Designing a nanobody against a YwqK family antitoxin

How do you cover a patch of β-strands where tyrosines and aliphatic side chains lie among charges of both signs? A binder has to bury the greasy parts while giving hydroxyls, amides and charges partners to replace the water they lose. That was the problem posed by this site on a YwqK family antitoxin from an Ignavibacteria bacterium. All structures here were modelled, and every effect on binding came from calculation rather than experiment.

Target sequence, possibly a single domain: MNDQLHRENGPAVELTDGHKKWYLNGKLHRGDGPAVEYVNGSKHWYLNGIRHREDGPAIEYGNGDRLWYLNGELHREDGPAKERANGNKYWYLNGNEIEYDPATWDHRVQESHVENIMND

Starting nanobody: QVQLQESGGGLVQPGGSLRLSCAASGSLDDEASLGWYRQVPGKERELVATILGEGDTSFADSARGRFTISRGNAKNTVYLQMNNLKPEDTAVYYCWSFNDSGRAVETWGQGTQVTVSS

Structure prediction before any mutation:
Amino acid sequence: MNDQLHRENGPAVELTDGHKKWYLNGKLHRGDGPAVEYVNGSKHWYLNGIRHREDGPAIEYGNGDRLWYLNGELHREDGPAKERANGNKYWYLNGNEIEYDPATWDHRVQESHVENIMND
Amino acid sequence: QVQLQESGGGLVQPGGSLRLSCAASGSLDDEASLGWYRQVPGKERELVATILGEGDTSFADSARGRFTISRGNAKNTVYLQMNNLKPEDTAVYYCWSFNDSGRAVETWGQGTQVTVSS
């Protein structure tokens, strides 16, 4: 087990190979950047132990894969929520994979907004 | 709850090879990271190799060029191929996982002994 991380403004622990993790109260957490930075360039965003990023992919793998998450669920309104480096793309709203259709996509996005309001 | 079980450790001559396997029981997220750490008695565990997602690998300097890491087809198994083993590689090797269904959870196996004797 590596060192416990409980810092808000810098790495609370560094692994022996230069990985950096930010923790708050024992959970991965960083409000202004990725909560995990691997030495190979992979970056992972978390708030309170949950994958989350509003302004970009919540996972940027070093191999070029990118995944968008809100509140622990795959979600992206302006494009595919999974973009694999090999070119494969997958669309998700609120954790649900959607077969992409440009004719109906805006409607599906609007439906997801109503669903979120009702679930709050 | 995920549990990890290592196998494949043993005694080997310098320059030899071993393949370690780790199987996860329970549900493991496709995007969970898997990897291997090792520990010499009296020292802290140290990273050996990780595999993130579908093949984003990383290695400690001591392992680069000699070890490879791969994930099984069902993504609940990870392998560490160790080549050109040296006495300094003698340690207990632990399987490690990180992230479970979008939560930041670390899980450790019980360990498997690798001994490289002169």

Numbering runs sequentially along each chain, without an antibody scheme. Every substitution was in the nanobody, and each candidate was built on and compared with the incumbent, the best design up to that point.

1. D56N changed a CDR2 aspartate that hydrogen-bonded to target Asn40 and the Gly62 backbone and lay against Tyr61 and Asn63. The substitution was computed to be unfavorable. No reliable pose emerged, so it is only a guess that this polar cluster preferred a carboxylate to an amide.

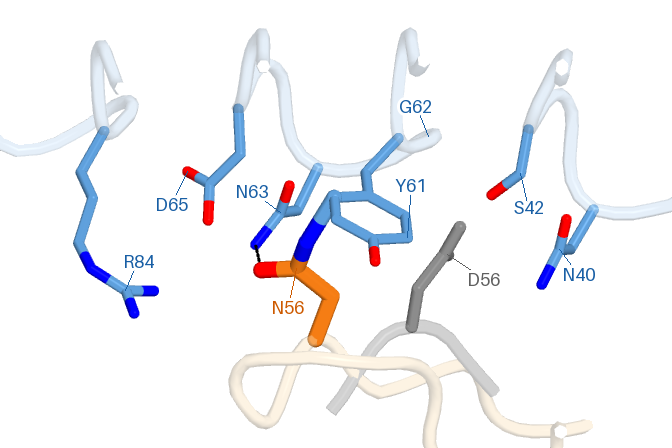
D56N near target Asn40, Tyr61, Gly62 and Asn63, with the old side chain gray, the new one orange and target residues blue. Each close-up shows one of several predicted models, with close polar atoms joined by dashes; only those that persist from model to model count as bonds in the text.

2. F98Y/E106V altered CDR3, where Phe98 rested on target Leu28 and Glu106 formed a salt bridge with target Lys21. The calculation disfavored the pair. The complex could not be modelled with confidence. Valine cannot keep a salt bridge, but the added hydroxyl may also have cost something.

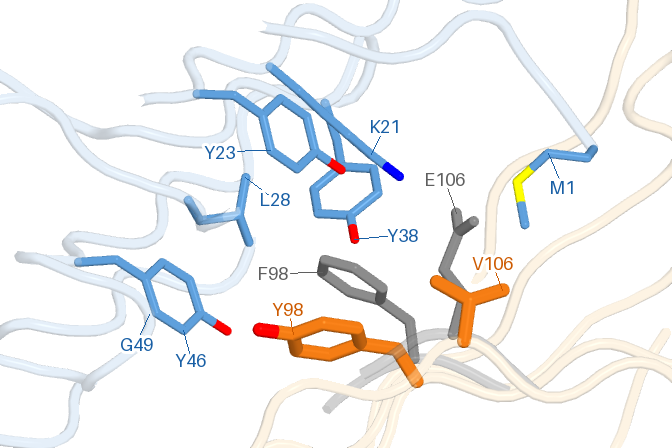
F98Y/E106V laid onto the earlier pose, near target Lys21, Tyr23 and Leu28.

3. N99P replaced a CDR3 asparagine with no lasting target contact. This candidate was predicted to bind much more tightly and became the incumbent. Pro99 met target Leu28 and the pose shifted: Ser33 hydrogen-bonded to target Tyr38 and Phe98 reached target Val36, while Glu31 lost its salt bridge to target Arg84. Proline restricts the backbone and may have steadied the loop in this setting.

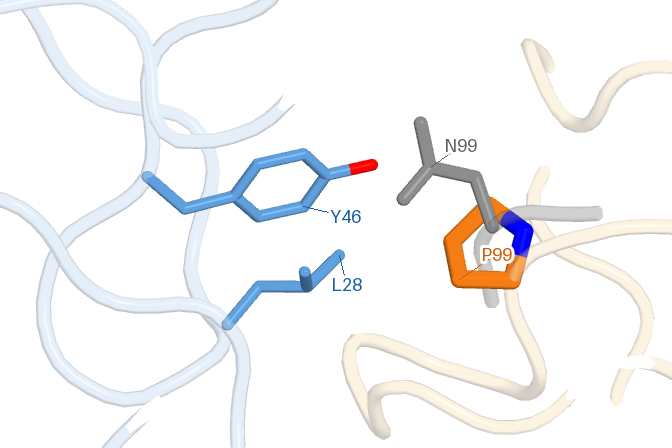
N99P near target Leu28 and Tyr46, with the old binder laid onto the new pose.

4. G53M/D56H/P99W/A104I enlarged side chains in CDR2 and CDR3. Gly53 grazed target Tyr61, Asp56 bonded to the target's Asn40, Gly62 and Asn63, Pro99 touched target Leu28, and Ala104 nestled against the target's Lys21, Tyr23 and Leu28. The set was predicted to impair binding severely. It gave no dependable pose; crowding was plausible, but could not be assigned to any one position.

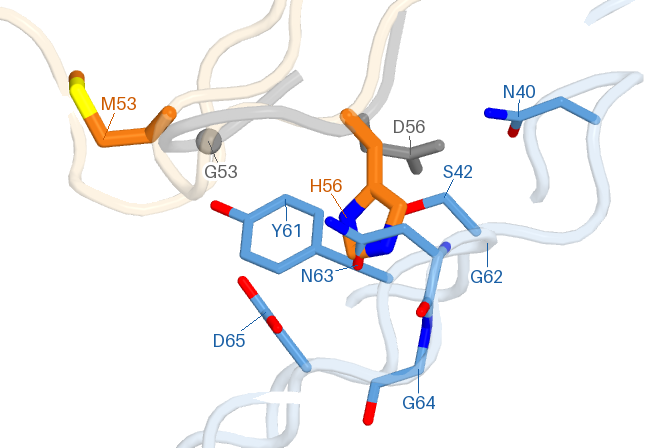
D56H and G53M laid onto the earlier pose, near target Asn40, Tyr61 and Asn63.

5. L52Y/E54N changed CDR2, where Leu52 sat on the target's Tyr38 and Tyr61 and Glu54 paired with target Arg84. The calculation strongly favored this candidate, and it was carried forward. Tyr52 spread across the target's His19, Tyr38 and Asn40, while Asn54 lay on Tyr61 and hydrogen-bonded to Asn63 and Asp65. Asp56 lost its bond to target Asn40. A broader ring probably covered the surface better, and an amide could donate to Asp65 where glutamate would be repelled, though their shares were not separated.

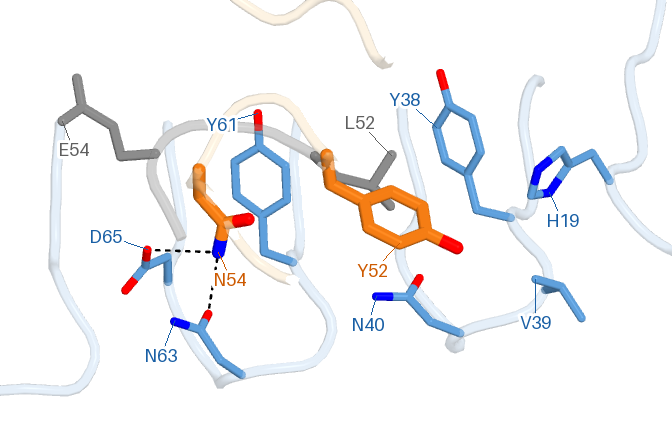
L52Y/E54N among target His19, Tyr38, Asn40, Tyr61, Asn63 and Asp65.

6. S33I/Y52A/D56K/E106P involved all three CDRs. Ser33 touched target Tyr38, Tyr52 covered the target's His19, Tyr38 and Asn40, Asp56 bonded to the backbone of target Asn63, and Glu106 paired with target Lys21. Much weaker binding was predicted. The model found no convincing placement, perhaps because a ring and both acidic groups went at once.

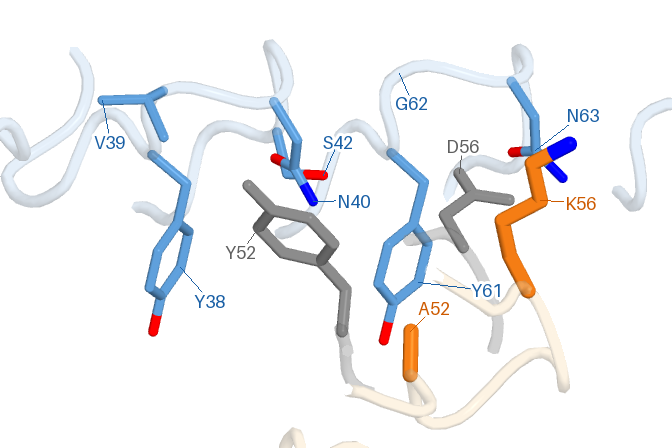
Y52A and D56K near target Tyr38, Asn40 and Asn63.

7. Y52V put a short branched side chain in place of the ring lying on the target's His19, Tyr38 and Asn40. It was computed to be highly unfavorable. Val52 touched only target Tyr61, and the binder's Trp96 also came off target His19. This isolated change suggested that position 52 needed reach and a broad face, beyond mere hydrophobicity.

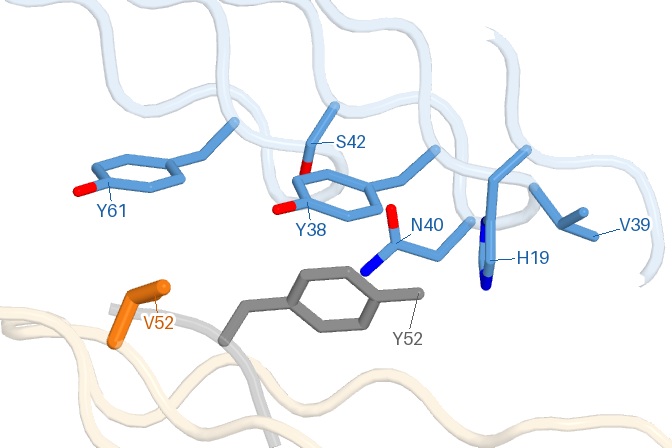
Y52V near target His19, Tyr38, Asn40 and Tyr61.

8. Y52Q/D56N placed amides where Tyr52 covered the same patch and Asp56 bonded to the backbone of target Asn63. The pair was heavily disfavored by the calculation. In a shifted pose, Gln52 hydrogen-bonded to the target's Asn40 and Ser42, Asn56 only brushed Asn40, and Glu31 gained salt bridges to the target's Lys82 and Arg84. Ser33 and Phe98 left target Tyr38, and Trp96 left target His19. The new polar bonds apparently could not repay the lost packing.

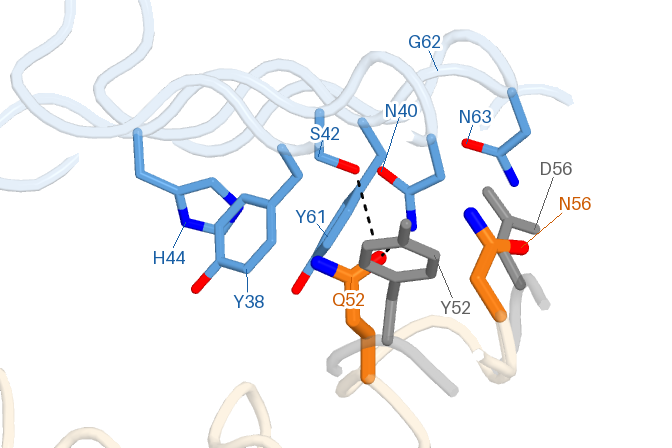
Y52Q/D56N near target Tyr38, Asn40, Ser42 and Asn63.

9. D29L/S33R/N54H/F98L changed Asp29, salt-bridged to target Arg51; Ser33, against target Tyr38; Asn54, bonded to the target's Asn63 and Asp65; and Phe98, spanning the target's Lys21, Leu28, Val36 and Tyr38. The combination was predicted to bind far more weakly. With no trustworthy pose the cause stayed open, although arginine could have been too large for the serine's place.

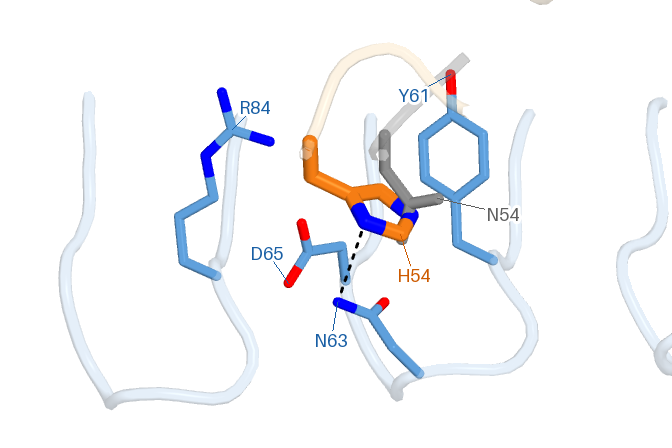
N54H near target Tyr61, Asn63, Asp65 and Arg84.

10. G53R/F98M replaced the glycine skimming target Tyr61 and the ring spanning the target's Lys21, Leu28, Val36 and Tyr38. The calculation came out strongly against it. Arg53 formed a salt bridge with target Asp65 but also approached the like charge of target Arg84, and Met98 kept only target Leu28. The pose moved, breaking the binder's Asp29 from Arg51 and its Glu31 from Ile59 and Tyr61. Accommodating the arginine may have displaced CDR1.

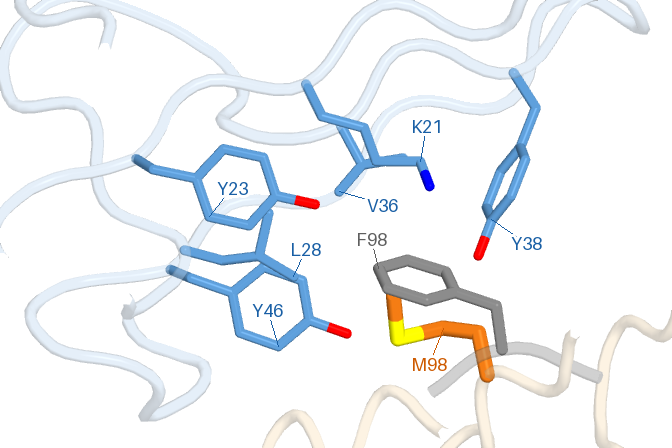
F98M near target Lys21, Leu28, Val36 and Tyr38.

11. D29A removed the CDR1 carboxylate paired with target Arg51. It was predicted to impair binding. Ala29 made no persistent contact and the rest of the interface looked unchanged, so leaving Arg51 without that partner was the likely cost.

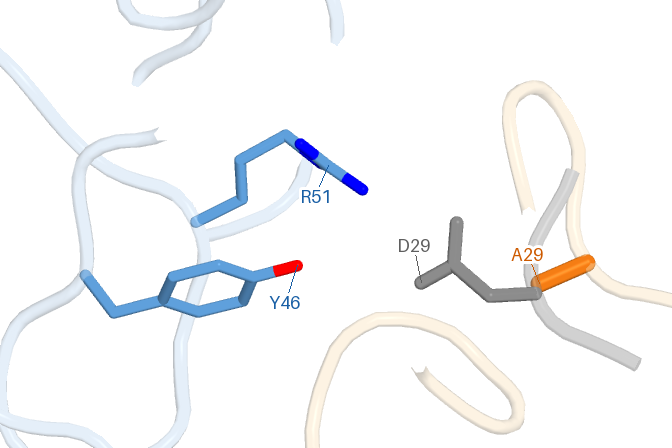
D29A near target Tyr46 and Arg51.

12. G53I/F98L introduced aliphatic side chains where Gly53 grazed target Tyr61 and Phe98 lay across the target's Lys21, Leu28, Val36 and Tyr38. The result was computed to be very unfavorable. No pose was credible. Every candidate that enlarged Gly53 had fared badly, hinting at little room or a need for glycine's flexibility, but each carried other substitutions.

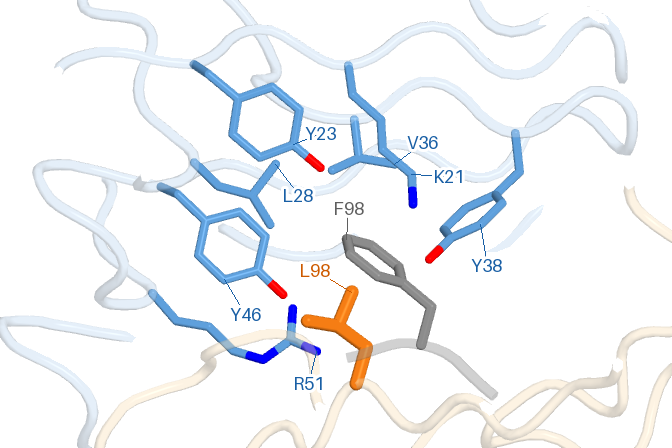
F98L among target Lys21, Tyr23, Leu28, Val36 and Tyr38.

13. S58T added a methyl group to a CDR2 serine in glancing contact with the target's Val39 and Asn40. Weaker binding was predicted. Thr58 packed against target Asn40 with no other evident change, so the contacts did not explain the outcome.

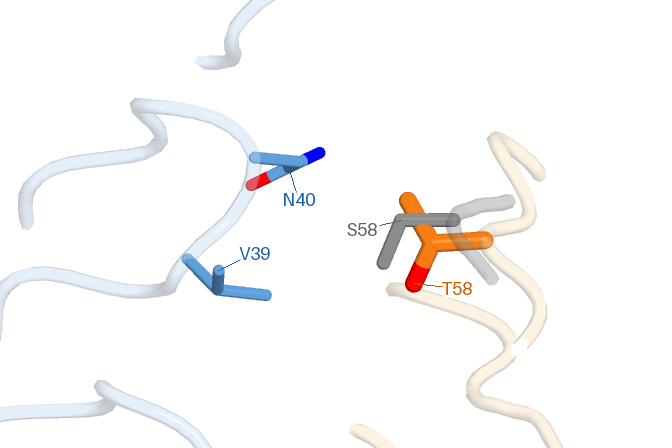
S58T beside target Val39 and Asn40.

14. E31D/P99F shortened a CDR1 glutamate that lay along the target's Arg51, Ile59 and Leu67 and hydrogen-bonded to Tyr61, and replaced Pro99, by then only brushing the target's Tyr38 and Tyr46. The calculation disfavored this by a wide margin. Asp31 bonded to the target's Tyr61 and Tyr69 but no longer reached Arg51 or Leu67. Phe99 found no stable partner, and framework Leu47 left target Asp17. Shorter reach, an unburied ring or both could have been responsible.

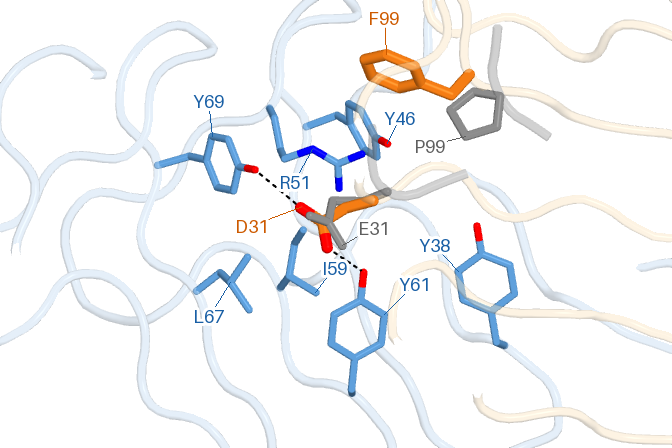
E31D/P99F near target Tyr46, Arg51, Ile59, Tyr61, Leu67 and Tyr69.

15. L28I/S33T/F98L/P99N changed CDR1 and CDR3. The binder's Leu28 had no regular contact, Ser33 touched target Tyr38, Phe98 spanned the target's Lys21, Leu28, Val36 and Tyr38, and Pro99 skimmed Tyr38 and Tyr46. This set was predicted to improve binding and became the incumbent. Thr33 both packed against and hydrogen-bonded to target Tyr38, Leu98 kept only target Leu28, and Ile28 and Asn99 held no steady contacts. Glu31 regained target Arg84, Asp100 took over target Arg51 from Asp29, and Arg103 neared the like charge of target Lys27. No substitution could be credited alone, but neither Phe98 nor Pro99 was indispensable in this combination.

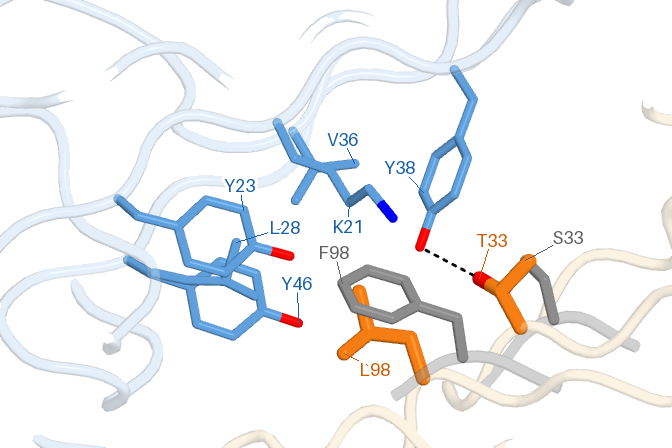
F98L and S33T near target Lys21, Leu28, Val36 and Tyr38.

16. T50S/D100N trimmed a CDR2 threonine that hydrogen-bonded to and packed against target His19, and neutralized the CDR3 aspartate paired with target Arg51. Predicted binding was essentially unchanged, and the incumbent stayed. Ser50 kept the hydrogen bond, Tyr52 picked up packing on His19, and Asn100 bonded to the target's Tyr46 and Arg51. These contacts may have offset the lost methyl group and charge.

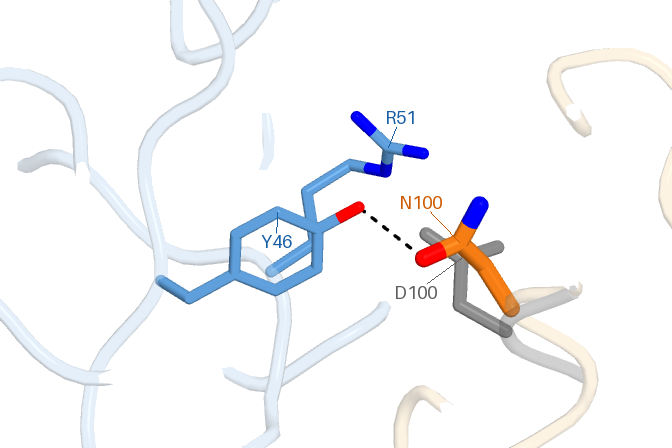
D100N beside target Tyr46 and Arg51.

17. R103P replaced a CDR3 arginine that bonded to the backbone of target Asn48, rested on target Ile50 and sat near target Lys27. The computed effect was about neutral, so it was not adopted. Pro103 lay against target Gly49, and Asp29 recovered its salt bridge to target Arg51. That gain and the relief of repulsion perhaps balanced the arginine's lost contacts.

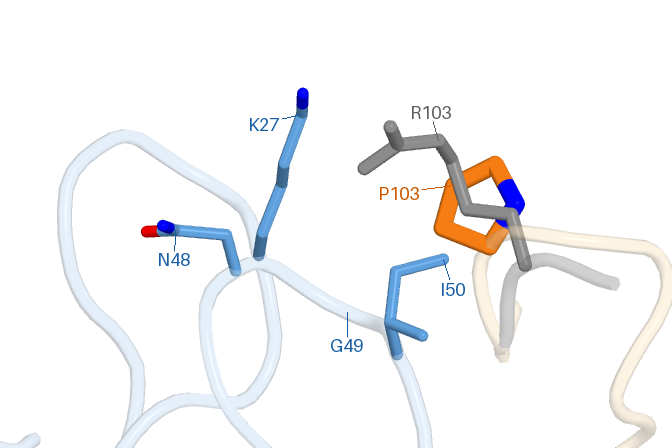
R103P near target Lys27, Asn48, Gly49 and Ile50.

The best design overall was candidate 15, which differed from the start by L28I/S33T/L52Y/E54N/F98L, position 99 having returned to asparagine. It had a confidently modelled interface and was predicted to bind far more tightly than the starting nanobody.

Final sequence: QVQLQESGGGLVQPGGSLRLSCAASGSIDDEATLGWYRQVPGKERELVATIYGNGDTSFADSARGRFTISRGNAKNTVYLQMNNLKPEDTAVYYCWSLNDSGRAVETWGQGTQVTVSS

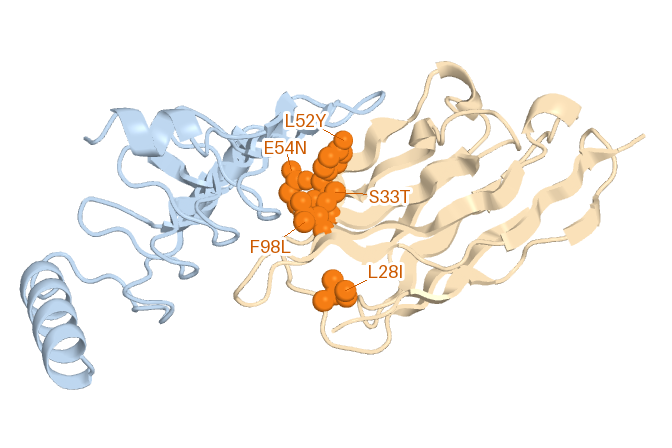
The final complex, with the target pale blue, the binder pale orange and side chains that differ from the start as orange spheres.

What the predictions favored most clearly was a broad aromatic side chain at binder position 52, over the target's Tyr38 and Asn40. Around it they favored a small hydroxyl residue at 33 for Tyr38, another at 50 for His19, and a neutral amide at 54 beside Tyr61 and Asn63. The binder's Leu47 and Trp96 added packing on target His19, and a hydrophobic residue at 98 covered target Leu28, with leucine sufficient in the final setting.

Among charged groups, the preferred designs kept Glu31, long enough to lie across the target's Ile59 and Leu67 and reach Tyr61 and Arg84, along with Asp56 and a Glu106 paired with target Lys21. Support for these came mostly from combined substitutions. Target Arg51 seemed to want a partner, whether an aspartate at 29 or 100 or a hydrogen-bonding amide at 100. Position 103 tolerated proline, and the benefit of proline at 99 appeared to depend on context.

The calculations argued against shrinking Tyr52, neutralizing Asp56, branching Ser58 and, less directly, adding bulk at 53 or 99. Above all, they did not reward new salt bridges or hydrogen bonds that came at the expense of packing on the target's tyrosine-rich face.